# Fitting a minibinder to a helical face of N-formylglutamate amidohydrolase

This site on N-formylglutamate amidohydrolase, from Alphaproteobacteria, posed a problem of mixed chemistry. Its helices displayed methionine, proline, isoleucine and alanine among charged and polar neighbors, so a binder had to cover nonpolar surface while accommodating groups that are costly to take out of water. The structures and the effects on binding described here were all computed, and none was measured.

Target sequence: MIVDTHELIPGRPDSGLLIVADHASSRVPEGLDLGICPTVLDRHVAIDIGVEPLVRLLAARLEATAVVARLSRLIVDFNREEDAPGLIPHVSDGIAIPGNAALCAQRREDRLIRYHRAYHGALAGLVEENAPALIVSVHSFTPRLETRPEEQRPWQVGVLYNRDDQAARIAIPMLEAQGWMVGDNQPYSGRDLNYTMNRHAEGNDIPYLGLEIRQDGIADPAGVERWATHLEPVIRSVRDMFA

Starting binder sequence: MLIVKIDGEDYEFDIDELNKKYGFDLSDFKAAKYKDIFLIIFKSKDNPDYFPVVPFKQIGKKEFEVKKVVLLLP

Structure prediction before any mutation:
């Protein structure tokens, strides 16, 4: 099922899993002009590169329902609170977003109602319907920020959490055993950037596994396949611990 | 019985039946603990292409329930 805010990939109702990808699309709705060069939409500021194909493979192999966002994070960031700085960014990694800087209060409220609240309302309904044992959040991050080129990002995958680190404590040693360099709330911390999981997982006392894969590892189909193969048994094992 | 030291305490895990099935390298393993969940991460003697992971849930002071073994790729 495809709607304005997301695509729903159906899985088995009893899989015990719900997969969520908040930044899986670079789509800008028709009639909305961000004032950016179209090639910016191919960059990490607009989309979590590699996540959409990875989530499709994981959903198929795990037979899990998945929610894949169909809106660029530059329009409104689904993974931020409605009052958060950067919900509708004026600048991202040194790239100015003129259409957001000129946004009036009414047009801002329209984006919240039409996109942010609609997306999270749909996700809340899916969580209630599916009652998953584990929610899996899938993101990717750039190996290097243009605004901080000397900042090292050696982690090939990050595991993110806010207050509920149950899944992280199980998944991290498994990923490390596979030979990955794993970030524990690195490069991004779920204590800072975690709205979707705070609302739908922590807010419902549902364990969740927050994943951030470094984009060079999933930039092509071979990398996407490799990560799907490595993540599937980890996700399955973590779900089984909470089922 | 495998004896594993974690944070200065010894824990004993009965892995004999699993070792017959999976062929663990008992000289080279890692352990992780989180609350009542323990992971023993082995190498396989018979199949170097994967790492068997044995999850245990502590259900008593010296009593563990084995969970499904996970085979991880390197």
């Amino acid at each position: 099922m495809i709607v304005d805010t997301h695509e729903l990939i159906p899985g088995r109702p009893d899989s015990g899993l719900l997969i969520v990808a908040d930044h899986a699309s670079s789509r800008v709705p028709e009639g909305l002009d961000l004032g950016i060069c179209p090639t910016v939409l191919d960059r990490h500021v607009a989309i979590d590169i590699g996540v959409e194909p990875l989530v499709r493979l994981l959903a198929a192999r795990l037979e899990a329902t998945a929610v894949v966002a169909r809106l660029s994070r530059l329009i409104v960031d689904f993974n931020r609170e409605e009052d958060a700085p950067g919900l509708i960014p004026h600048v991202s990694d040194g790239i100015a977003i003129p259409g957001n800087a000129a946004l009036c209060a009414q047009r801002r409220e329209d984006r919240l109602i039409r996109y942010h609240r609609a997306y999270h309302g749909a996700l809340a309904g899916l969580v209630e319907e599916n009652a998953p044992a584990l929610i899996v959040s899938v993101h990717s991050f750039t190996p290097r920020l243009e605004t901080r080129p000397e900042e090292q990002r050696p982690w090939q995958v990050g595991v993110l959490y806010n207050r509920d680190d149950q899944a992280a404590r199980i998944a991290i040693p498994m990923l490390e055993a596979q030979g990955w360099m794993v970030g524990d709330n690195q490069p991004y911390s779920g204590r800072d950037l975690n709205y979707t999981m705070n609302r739908h997982a922590e807010g419902n006392d549902i364990p969740y596994l927050g994943l951030e894969i470094r984009q060079d590892g999933i930039a092509d189909p071979a990398g996407v396949e490799r990560w799907a193969t490595h993540l599937e048994p980890v996700i399955r094992s973590v779900r089984d611990m909470f089922a | 019985m495998l004896i594993v030291k974690i944070d200065g305490e010894d824990y004993e895990f009965d892995i004999d039946e699993l070792n017959k099935k999976y062929g663990f390298d008992l000289s080279d393993f890692k352990a992780a603990k989180y609350k009542d969940i323990f992971l023993i991460i082995f190498k396989s003697k018979d199949n170097p292409d994967y790492f068997p992971v044995v999850p245990f849930k502590q259900i008593g002071k010296k009593e563990f329930e084995v969970k499904k073994v996970v085979l991880l790729l390197p």

The 74-residue minibinder laid its strands against these helices. Binder residues Ile37, Leu39 and Ile41 spanned the target's Ile170, Pro173, Met174 and Ala177, while binder Val70 and Leu72 met target Pro233, and binder Tyr34 reached a target loop at Asp165. Throughout, residues numbered above 74 belong to the target.

## 1. Ala32Tyr

The Ala32Tyr mutant scored far above the starting design and became the best design so far. On strand 3, alanine and tyrosine both rested against target Pro173, so the swap brought no new partner. Aromatic rings often stack well on proline, and the larger side chain probably covered it more fully than a methyl group could.

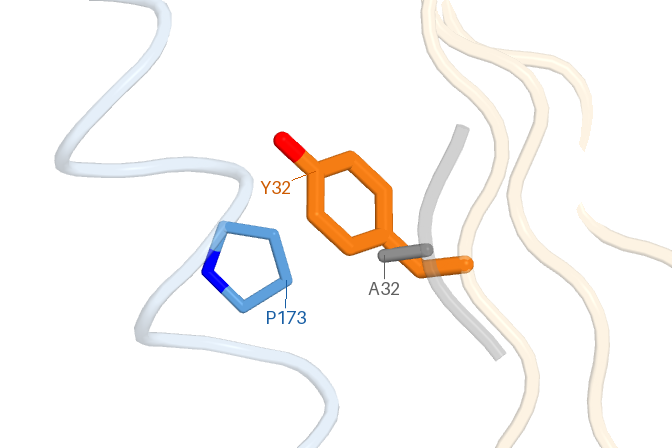
Ala32Tyr beside target Pro173, with the old side chain in gray, the new one in orange and the target in blue. Here and below, any dashes link polar atoms that lie close in one sampled model; a bond that most other predictions lack is treated as absent in the text.

## 2. Ile41Gln

With Ile41Gln, predicted affinity was much lower than for the best design so far. Isoleucine on strand 4 had sat against target Pro173 and Ala177, whereas glutamine only grazed them. Neither target side chain can hydrogen-bond to an amide, so the swap likely gave up nonpolar contact for nothing in return.

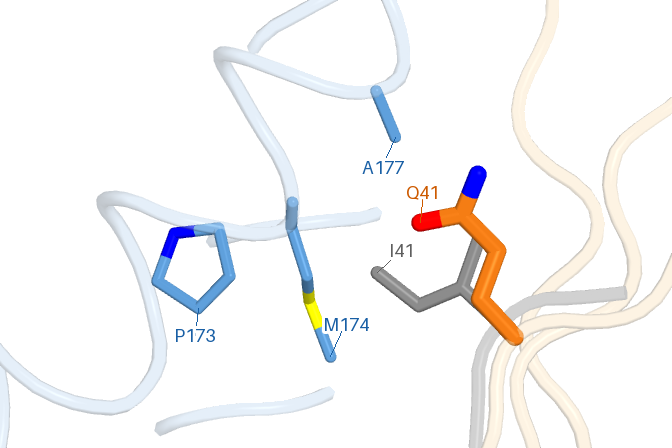
Ile41Gln with target Pro173, Met174 and Ala177.

## 3. Val70Tyr

Val70Tyr, on strand 7, was computed to be strongly unfavorable. Valine had contacted target Pro233 and Ser237; tyrosine lay along Arg236, Ser237 and Asp240, hydrogen-bonding to the aspartate. The binder shifted, and its Tyr34 left Asp165 and Arg169 while picking up Met241 and Phe242. The ring was apparently too bulky for the valine's place, with consequences across the interface.

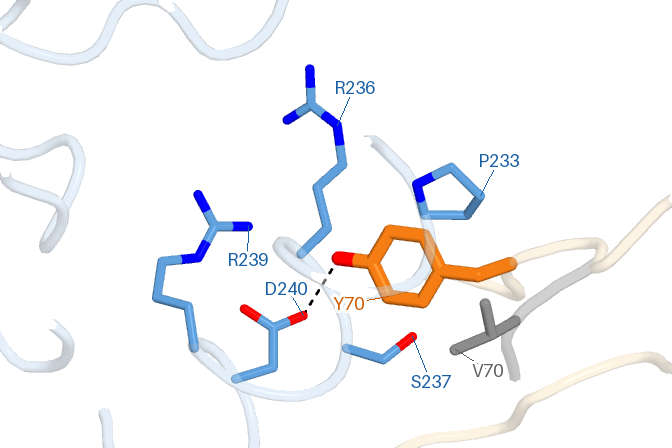
Val70Tyr with target Pro233, Arg236, Ser237, Arg239 and Asp240.

## 4. Tyr32Phe

Tyr32Phe scored below the best design so far, and tyrosine stayed. Both rings lay against target Pro173, so the contacts did not explain the difference. The comparison suggested that the hydroxyl contributed something, although no hydrogen bond from it to the target was seen.

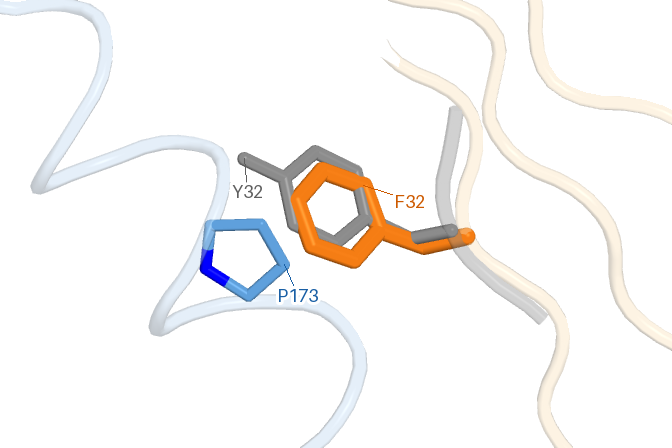
Tyr32Phe next to target Pro173.

## 5. Leu73Lys

Leu73Lys left predicted affinity about the same and was not carried forward. Leucine on strand 7 had leaned on target His230, while lysine only brushed His230 and Gln178. The leucine's side-chain contact therefore seemed to be worth little.

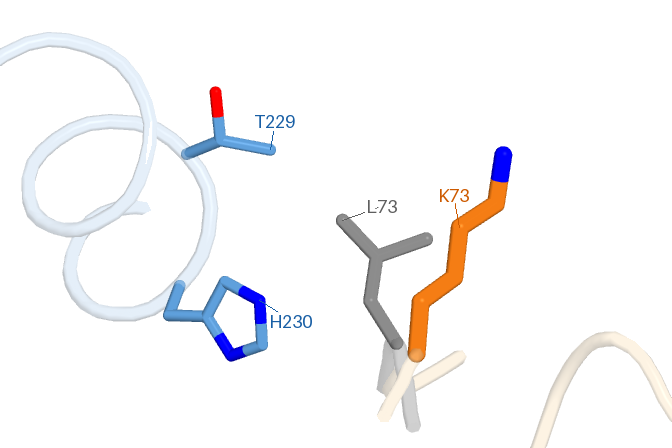
Leu73Lys near target Thr229 and His230.

## 6. Leu72Lys

By the model, the Leu72Lys mutant was far less likely to bind. Leucine had nestled among target Met174, Gln178 and Pro233, but lysine found no lasting partner. Binder Leu73 took up contact with Met174 and Pro233, while Leu39 lost the former and Val70 the latter. The charge probably avoided this largely nonpolar patch, and the neighboring leucine was evidently a poor stand-in.

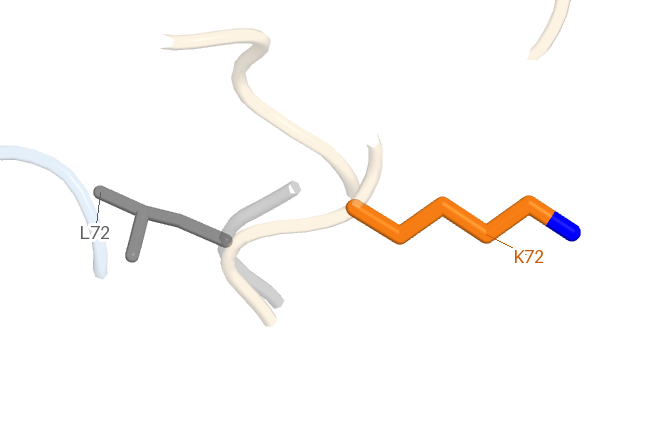
Leu72Lys, with the old binder laid onto the new pose and no target residue close enough to be drawn.

## 7. Val70Asn

Val70Asn scored far below the best design so far. Asparagine stayed against target Ser237 and added a hydrogen bond to it, but lost the valine's contact with Pro233. A hydrogen bond at a surface largely replaces one already made with water, which may be why it did not make up for the missing nonpolar contact.

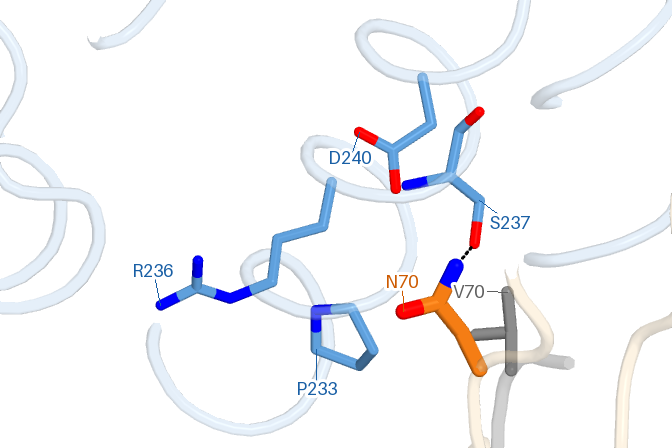
Val70Asn with target Pro233, Arg236, Ser237 and Asp240.

## 8. Leu72Phe

Predicted affinity was far lower with Leu72Phe. The ring kept the leucine's partners, target Met174, Gln178 and Pro233, and also reached Val234. Nearby, however, binder Val70 lost Ser237 and Leu73 lost His230. The larger, rigid side chain may have disturbed the seating of strand 7, implying that shape mattered here as well as hydrophobicity.

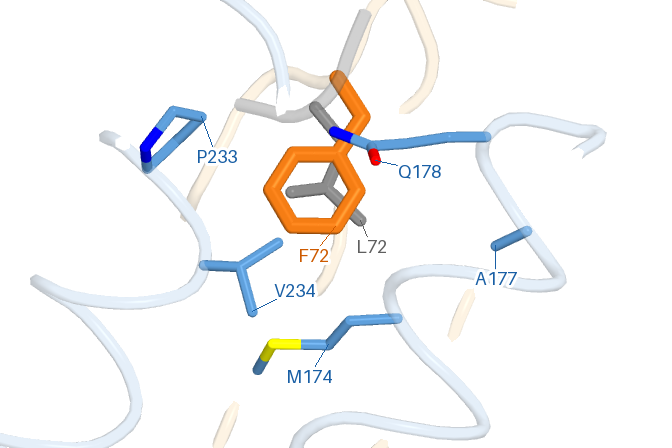
Leu72Phe among target Met174, Ala177, Gln178, Pro233 and Val234.

## 9. Pro74Lys

Pro74Lys was computed to be favorable and joined Tyr32 in the best design so far. The C-terminal proline had made a backbone hydrogen bond to target His230. Lysine only skimmed Gln178 and His230, but binder Leu73 now hydrogen-bonded to the histidine through its backbone instead of resting against it. The gain may have come from freeing the backbone of proline's constraint more than from the lysine side chain itself.

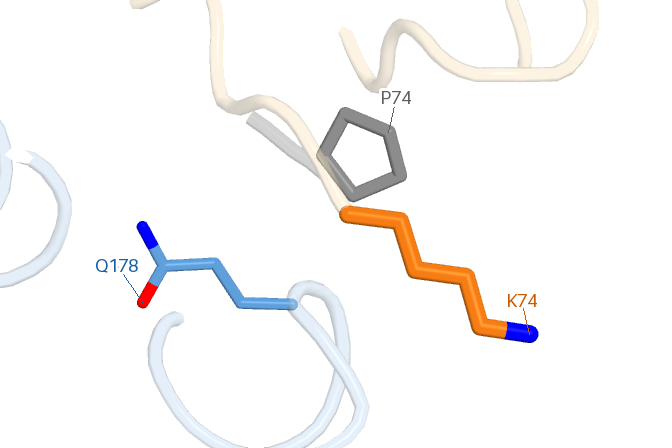
Pro74Lys beside target Gln178.

## 10. Val70Ser

The Val70Ser mutant was less likely to bind, by the model, than the updated best design so far. Serine hydrogen-bonded to target Ser237 but lacked the valine's close fit against that residue and Pro233. Like tyrosine and asparagine, it had gained a polar interaction and left the proline, pointing to the Pro233 contact as the more valuable one.

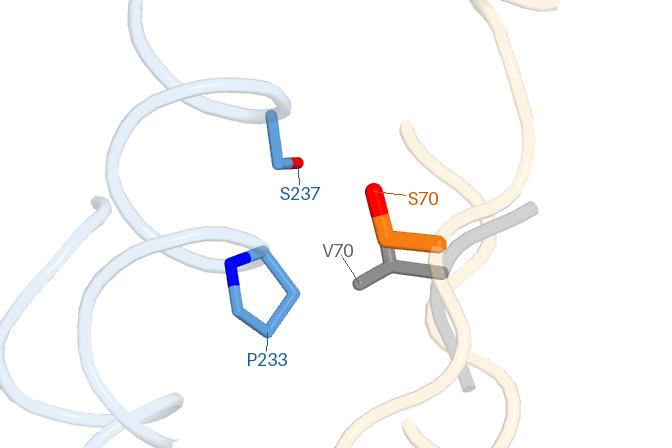
Val70Ser with target Pro233 and Ser237.

## 11. Tyr34Leu

Tyr34Leu lowered predicted affinity sharply. From strand 3, tyrosine had lain along target Asp165, Gln166 and Arg169 and hydrogen-bonded to the aspartate. Leucine kept Arg169 and met Ile170, but lost Asp165 and Gln166. This polar end of the site seemed to suit a long aromatic side chain tipped with a hydrogen-bond donor.

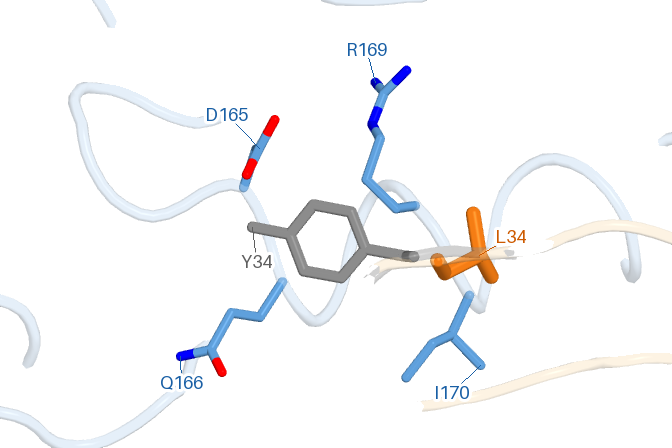
Tyr34Leu with target Asp165, Gln166, Arg169 and Ile170.

## 12. Leu72Glu

The Leu72Glu swap was computed to be highly unfavorable. The mutant could not be placed reliably on the target, so its contacts could not be interpreted. A plausible cause was the cost of putting a carboxylate where leucine had covered Met174 and Pro233, consistent with the result for lysine.

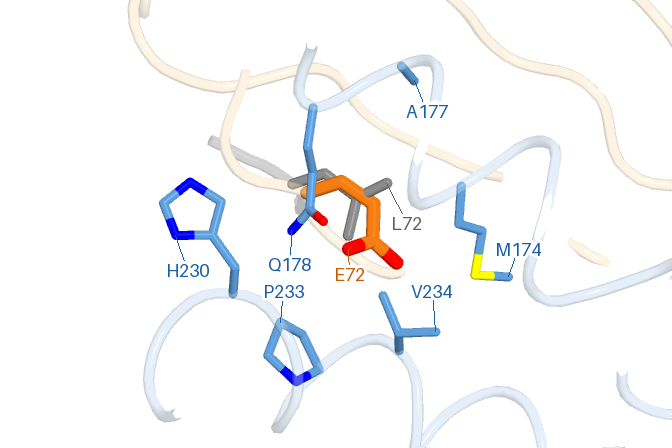
Leu72Glu laid onto the earlier design's pose, with target Met174, Ala177, Gln178, His230, Pro233 and Val234.

## 13. Ile37Ala

Ile37Ala scored far below the best design so far. Isoleucine on strand 4 had bridged target Ile170 on one helix and Met241 and Phe242 on another; alanine retained only Met241. Binder Lys67 also lost Met241, and Leu73 lost its backbone bond to His230. A methyl group was presumably too small to span the helices, loosening the fit elsewhere too.

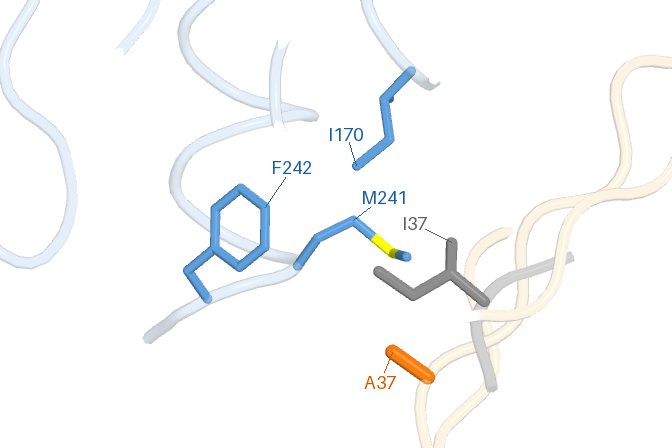
Ile37Ala with target Ile170, Met241 and Phe242.

## 14. Ile41Ala

With Ile41Ala, the model made binding much less likely. Alanine kept no consistent hold on target Pro173 or Ala177, the isoleucine's partners, and binder Ile37 lost Phe242. Taken with the glutamine mutant, this suggested that position 41 needed both nonpolar character and enough bulk to reach the helix.

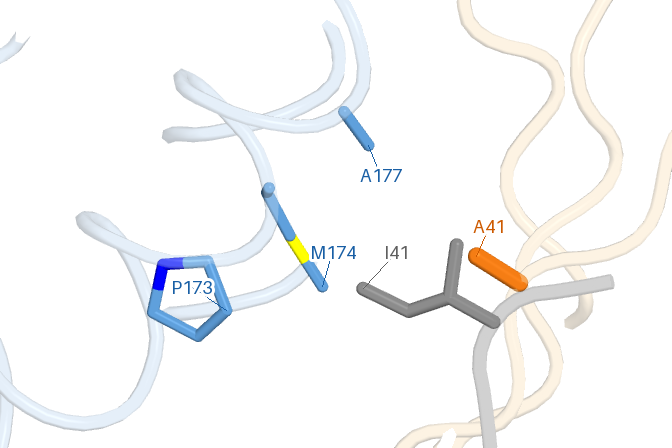
Ile41Ala with target Pro173, Met174 and Ala177.

## 15. Phe51Val

Predicted affinity was higher with Phe51Val, and the swap was kept. Phenylalanine on strand 5 had made only glancing contact with target Ala177 in the best design so far, whereas valine settled against it. Binder Leu73 also gained a backbone hydrogen bond to Gln178 and rested on His230 again. The compact side chain may have let this part of the binder sit more snugly.

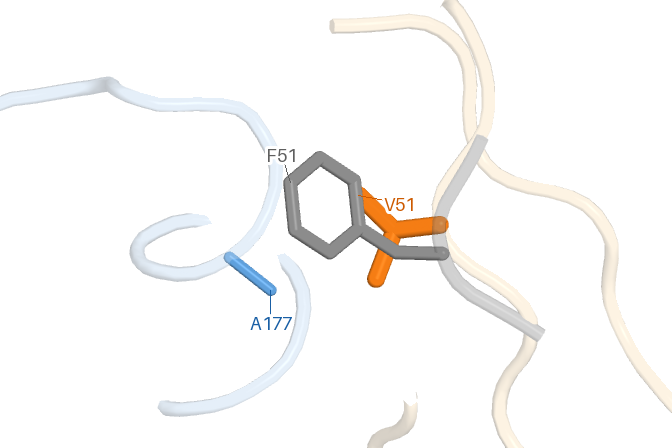
Phe51Val beside target Ala177.

## The final design and what the target favored

The best design overall carried Ala32Tyr, Phe51Val and Pro74Lys. It scored far above the start, and its interface was predicted with confidence.

Final binder sequence: MLIVKIDGEDYEFDIDELNKKYGFDLSDFKAYKYKDIFLIIFKSKDNPDYVPVVPFKQIGKKEFEVKKVVLLLK

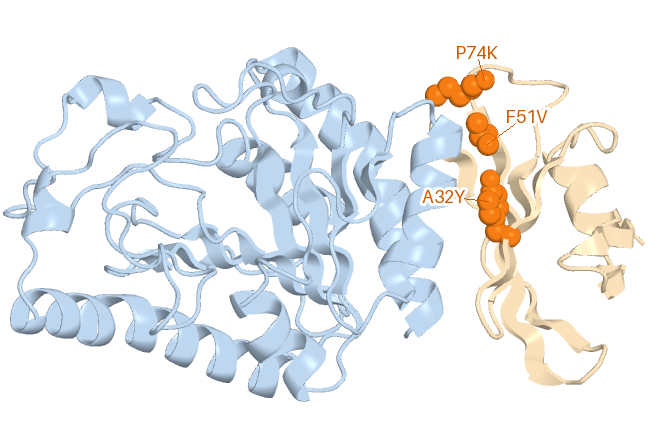
The whole final complex, with the target in pale blue, the binder in pale orange and the side chains that differ from the start as orange spheres.

The predictions favored a closely fitted aliphatic center on the binder: Ile37 between target Ile170 and Met241, Ile41 over Pro173 and Ala177, Val70 on Pro233 and Ser237, and Leu72 among Met174, Gln178 and Pro233. Binder Leu39 also lay in this center but was never varied. Around it, they favored tyrosine at position 32 against target Pro173, tyrosine at 34 to hydrogen-bond with Asp165, and a compact valine at 51. At the C terminus, where the binder's backbone bonded to Gln178 and His230, position 73 tolerated leucine or lysine, and lysine scored above proline at 74.

By these predictions, the swaps to avoid were alanine at 37 or 41, an amide at 41, leucine at 34, polar or bulky residues at 70, and either charge or an aromatic ring at 72. At position 70, no added hydrogen bond made up for giving up the valine's nonpolar fit.